Shaping a nanobody against YgaV

An arginine on a helix of YgaV, a putative bacterial helix-turn-helix transcriptional regulator, hydrogen-bonds to the backbone of our starting nanobody's CDR3 loop. Nearby on the target lie a lysine and a patch of leucines. All structures and outcomes here are computed, and none has been checked by experiment.

Target: MEIKQAVVALSALAQQSRLEVFRLLVKLGPEGLSAGQIAETLGIPPATLSFHLKELTHAGLIESQKVGRSVIYAVHVQGMNCLMGFLMEDCCQGRPDLCATSRCDTSATQQPKPKQKQKRKTKRTRASRAGARR

Starting nanobody: AVQLQASGGGFVQPGGSLRLSCAASGFTSILVEINWFRQAPGKEREFVSEIRLINGRIYYADSVKGRFTISRDNSKNTVYLQMNSLRAEDTATYYCAKIYLNLYGSGDKTYWGQGTQVTVSS

The predicted pose of the binder on its target:
Amino acid sequence: MEIKQAVVALSALAQQSRLEVFRLLVKLGPEGLSAGQIAETLGIPPATLSFHLKELTHAGLIESQKVGRSVIYAVHVQGMNCLMGFLMEDCCQGRPDLCATSRCDTSATQQPKPKQKQKRKTKRTRASRAGARR
Amino acid sequence: AVQLQASGGGFVQPGGSLRLSCAASGFTSILVEINWFRQAPGKEREFVSEIRLINGRIYYADSVKGRFTISRDNSKNTVYLQMNSLRAEDTATYYCAKIYLNLYGSGDKTYWGQGTQVTVSS
Repeated sequence: MEIKQAVVALSALAQQSRLEVFRLLVKLGPEGLSAGQIAETLGIPPATLSFHLKELTHAGLIESQKVGRSVIYAVHVQGMNCLMGFLMEDCCQGRPDLCATSRCDTSATQQPKPKQKQKRKTKRTRASRAGARR
Repeated sequence: AVQLQASGGGFVQPGGSLRLSCAASGFTSILVEINWFRQAPGKEREFVSEIRLINGRIYYADSVKGRFTISRDNSKNTVYLQMNSLRAEDTATYYCAKIYLNLYGSGDKTYWGQGTQVTVSS
């Protein structure tokens, strides 16, 4: 990824509604949602959402696929990984443990997470995230 | 504060069936996942099944796939776990959990219910 592409991607995320859309799609994984489902969930007017989806798509952060008469949007995982890789390059300074947990909440209750049984690493169905017993 | 109550546990012979219920007030947001977990004596709590309310996606742990079925009754704010072909290894306290997907901060919020005991023995 080059710096121009990174600026486009960061600019696409630098708006509250677009960031809400992006985080929603990240949490739901590769199955994605239709524009109608996104608009209903977030309370965004359809015309406004259409503009936001175009911006995120152009930035390579989300992708769409036709399924019947519906268009389904999901995170473009390669695009997200490339952006994060570009931003985090050399951040660890040869200490990979510094990059293992990049959270902004208090880490006083942070513990080694139990083995995740799901393919989705961000989904802790084992209830070991915030508020979970661990 | 949402209160979760798991119910429907009991004693059953191997090969038998039970239906667990998880009832909660406040299933008003579709940004919610309902999970079943279980904990056998001396073991860590383990994932059993999940239903994601926004798109209806369902997941099962490999150990219960094909035997357990998770479902939702939209009119009653209730999630069910149908457990068939029960084995001694399924003996545990079963918990339901409600996970709120947090778009505005870090970390999702998880609320645990009280458990219900399932005992499979001859």

Numbering runs sequentially along each chain. Substitutions are always in the nanobody, and each design is compared with the current lead.

Q: Y59 in CDR2 has no lasting contact, and L101 in CDR3 grazes target K27 and L28. Is Y59R+L101I better, worse or the same for binding?

A: About the same, by prediction, so the starting design stays. The pose shifts and I101 settles against target K27 while the nanobody's L103 leaves it, perhaps an even trade.

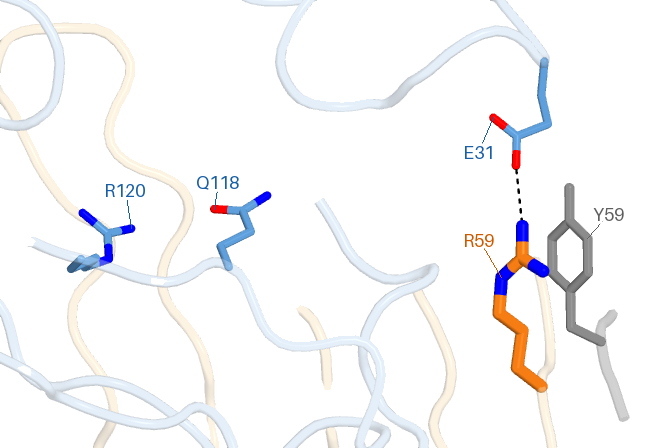
Y59R, with the old side chain gray, the new one orange, and target E31, Q118 and R120 blue. The close-ups each come from a single predicted structure, whose polar contacts are dashed; the text goes by what most predictions agree on, which may be fewer bonds.

Q: In CDR2, E50 has no regular partner, while R52 lies against target L28 and hydrogen-bonds to its backbone. Does E50H+R52H strengthen binding?

A: No, predicted binding gets far weaker, and no reliable pose emerges. Histidine may be too short to replace the arginine, though neither substitution is tested alone.

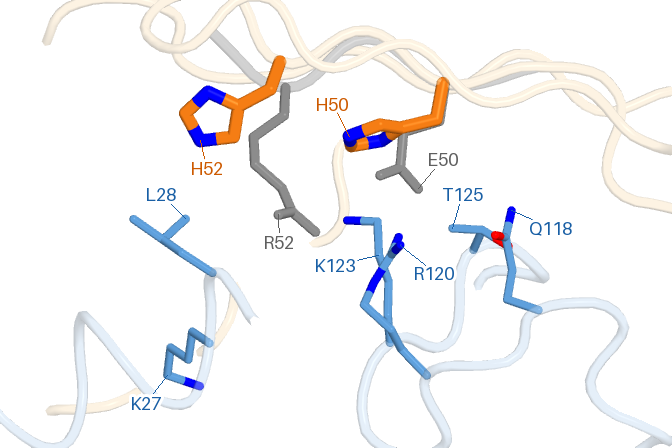
E50H+R52H overlaid on the earlier pose, near target K27 and L28.

Q: The nanobody's L31 touches target T41, and R57 forms a salt bridge with target E31. L103 contacts target R23, L24 and K27, and Y104 hydrogen-bonds to target E20. Is L31Q+R57I+L103I+Y104K bad news for binding?

A: No, it is predicted to be good news, and this becomes the current lead. In a shifted pose, I103 also reaches target E20 and L42, and I30 gains target E40. Q31, I57 and K104 keep their neighbours, although the salt bridge and the tyrosine's bond disappear, as does N102's backbone bond to target K27. Broader packing may outweigh those losses, but no single substitution can take the credit.

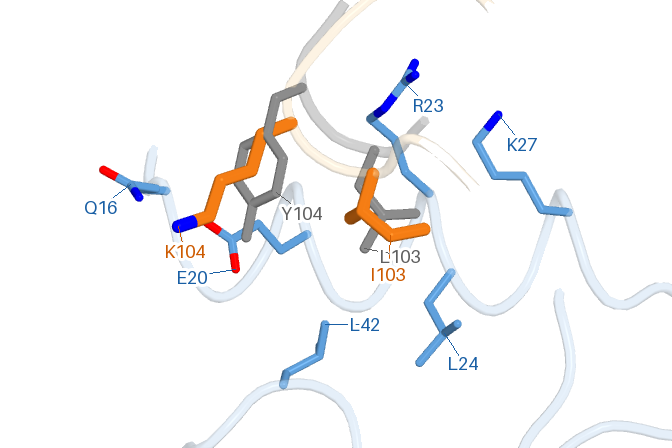
L103I+Y104K with target E20, R23, L24, K27 and L42.

Q: N102 in CDR3 hydrogen-bonds through its backbone to target R23. What does N102T do to affinity?

A: Predicted affinity falls sharply, with no dependable pose. Threonine branches close to the backbone and may disfavor the loop shape that asparagine allows.

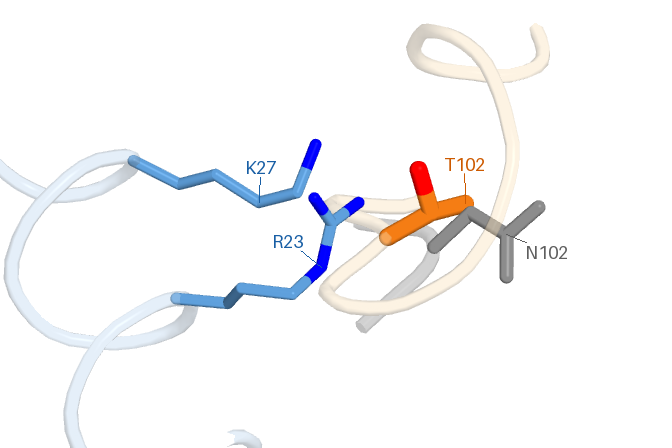
N102T overlaid on the earlier pose, beside target R23 and K27.

Q: I30 in CDR1 rests on target E40 and T41, and I54 in CDR2 on target L28, L33 and T41. Is I30G+I54V better, worse or the same?

A: Far worse in the model, which cannot place the nanobody with confidence. Both substitutions remove carbon, probably thinning the packing around target T41.

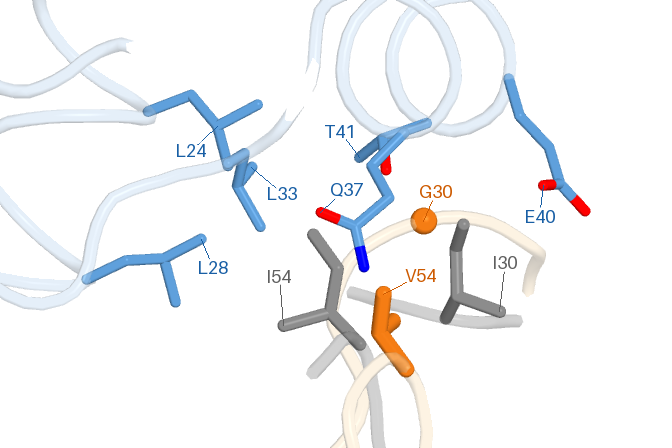
I30G+I54V overlaid on the earlier pose, with target L28, L33, E40 and T41.

Q: The backbone of G105 in CDR3 also bonds to target R23. Does G105V strengthen binding?

A: No, binding is expected to be much weaker, and the pose is uncertain. Glycine adopts backbone angles that valine resists, and this loop may need them.

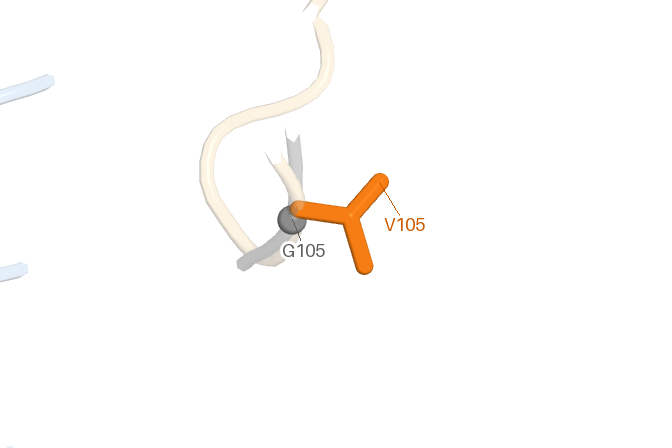
G105V overlaid on the earlier pose.

Q: Next along CDR3, S106 makes no consistent contact. Is S106K bad news?

A: Yes, very bad news for predicted binding, with no convincing pose. The contacts do not explain why.

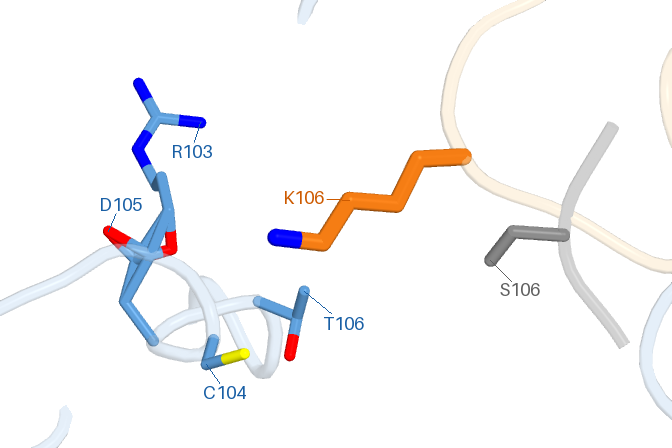
S106K with target R103, C104, D105 and T106.

Q: E33 in CDR1 has no stable partner on the target. How does E33F affect affinity?

A: Predicted affinity increases, making this the current lead. The pose shifts, F33 lies against target L28, and L101 now presses on target K27. An aromatic ring is plausibly a better neighbour for leucine than a charged carboxylate.

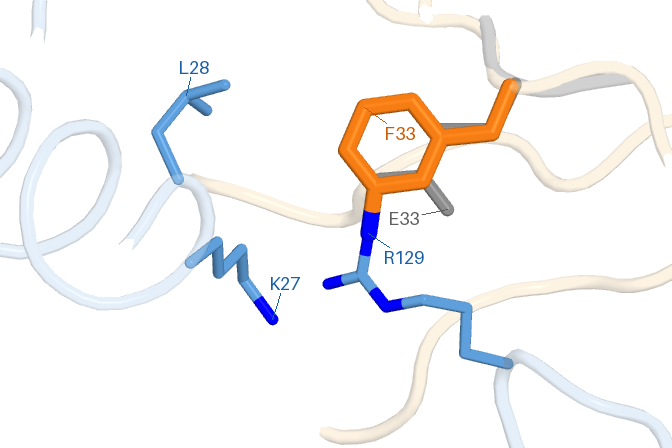
E33F near target K27, L28 and R129, with the old binder overlaid on the new pose.

Q: In CDR2, N55 now touches target L33 and Y59 hydrogen-bonds to target E31. In CDR3, the backbones of N102 and G105 hold target R23. Is N55S+Y59R+N102F+G105I better, worse or the same?

A: Much worse, by prediction, and the pose is unresolved. Positions 102 and 105 have each resisted change already, so a distorted CDR3 is a reasonable suspect, though the CDR2 substitutions may contribute.

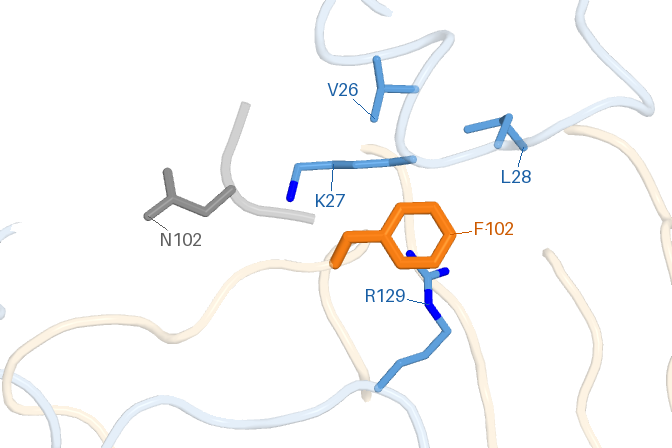
N102F overlaid on the earlier pose, near target V26, K27 and L28.

Q: I57 touches target E31 and D108 in CDR3 forms a salt bridge with target K27, while E50 and K109 lack regular contacts. Does E50Y+I57V+D108T+K109S strengthen binding?

A: No, modelled binding weakens greatly, leaving no trustworthy pose. Threonine cannot supply the charge that pairs with the target's lysine, which is one possible cause among four changes.

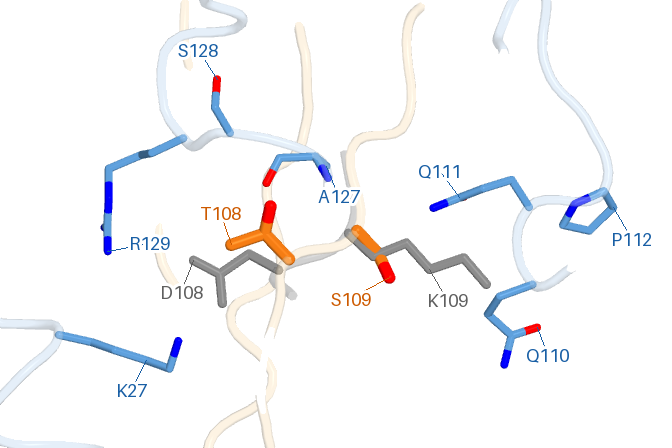
D108T+K109S overlaid on the earlier pose, with target residues including K27 and R129.

Q: I54 sits against target L28, L33 and T41, and Y59 bonds to target E31. Is I54P+Y59R bad news?

A: No, predicted binding improves, and this becomes the current lead. P54 keeps all three contacts, R52 packs against target L28, and N55 gains a hydrogen bond to the backbone of target G32. R59 finds no steady partner, and N102 loses its bond to target R23. Proline may brace CDR2 in a useful shape, although it is never tested alone.

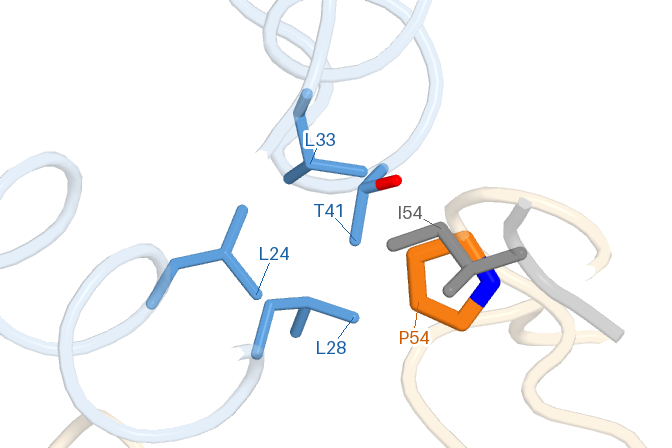
I54P with target L24, L28, L33 and T41.

Q: Q31 in CDR1 leans on target T41. What is the effect of Q31V on affinity?

A: Computed affinity decreases. V31 touches target L24 instead. N102 regains its bond to target R23, but I30, R52 and P54 lose packing on target E40, L28 and T41 respectively. Reaching the leucine may pull the neighbouring residues out of position.

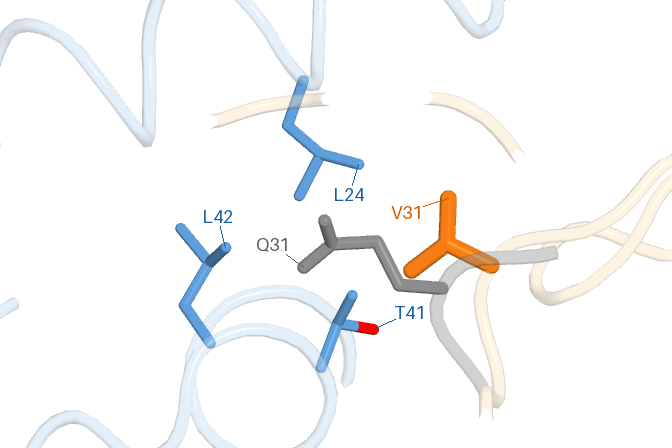
Q31V with target L24, T41 and L42.

Q: N55 touches target L28 and L33 and bonds to the backbone of target G32. Is N55L better, worse or the same?

A: Far worse, the model predicts. In a shifted pose, L55 meets target L33 and Q37. N102 recovers its bond, but P54 leaves target L28 and T41, and I30 leaves target E40. Leucine is about the size of asparagine but lacks its amide, which may be what anchors CDR2.

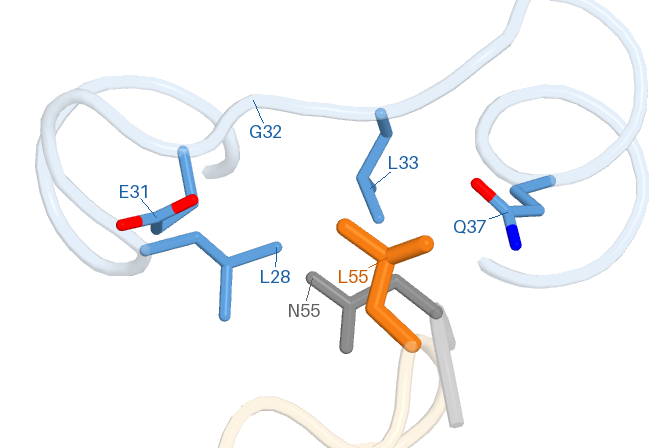
N55L with target L28, G32, L33 and Q37.

Q: In the current lead, N102 only brushes target R23 and K27. Does N102Y strengthen binding?

A: No, predicted binding is far weaker, with no credible pose. Since small threonine and large tyrosine both fare badly, asparagine probably matters more for loop shape than for direct contact.

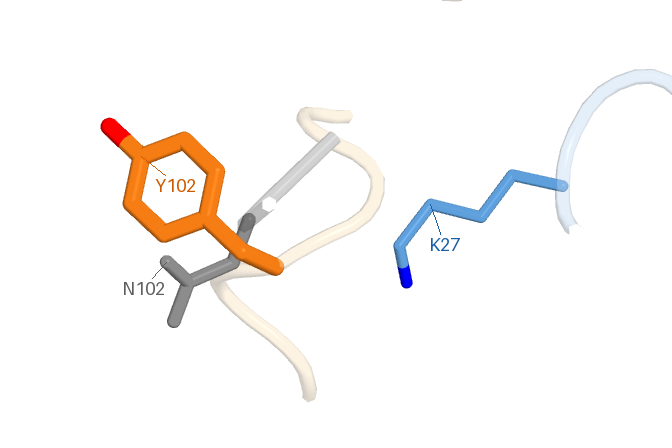
N102Y overlaid on the earlier pose, beside target K27.

Q: I30 spans target E40 and T41. Is I30V bad news?

A: Yes, binding is expected to weaken. V30 keeps only target T41, and R52 loses its packing on target L28. One carbon fewer seems to leave target E40 out of reach.

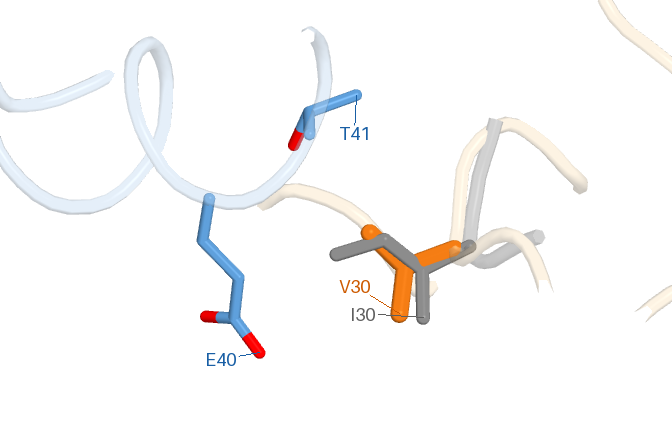
I30V with target E40 and T41.

The best design overall carries L31Q+E33F+I54P+R57I+Y59R+L103I+Y104K. It is predicted to bind far better than the start, with moderate confidence in the modelled interface.

Final nanobody: AVQLQASGGGFVQPGGSLRLSCAASGFTSIQVFINWFRQAPGKEREFVSEIRLPNGIIRYADSVKGRFTISRDNSKNTVYLQMNSLRAEDTATYYCAKIYLNIKGSGDKTYWGQGTQVTVSS

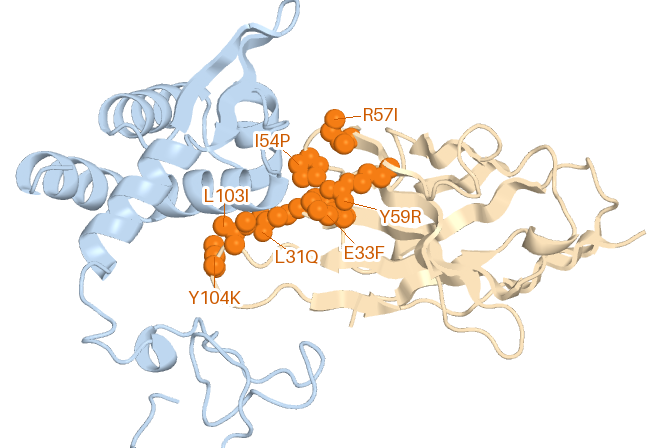
The final complex, with the target pale blue, the nanobody pale orange and the substituted side chains as orange spheres.

So what does YgaV want from a binder? The predictions favor covering target L28 with nonpolar rings, here F33 and P54, while R52 and N55 hydrogen-bond to the target backbone nearby. In CDR1 they prefer isoleucine at 30 and glutamine at 31, both against target T41, over valine at either position.

In CDR3, they favor a branched hydrophobic side chain at 103 against the target helix from E20 to K27, with the backbones of 103 and 105 bonding to target R23. L101 and an acidic residue at 108 attend to target K27. They argue against trimming the packing side chains, swapping N55 for leucine, or disturbing N102, G105 and S106, which appear to matter even though their side chains offer the target little or nothing.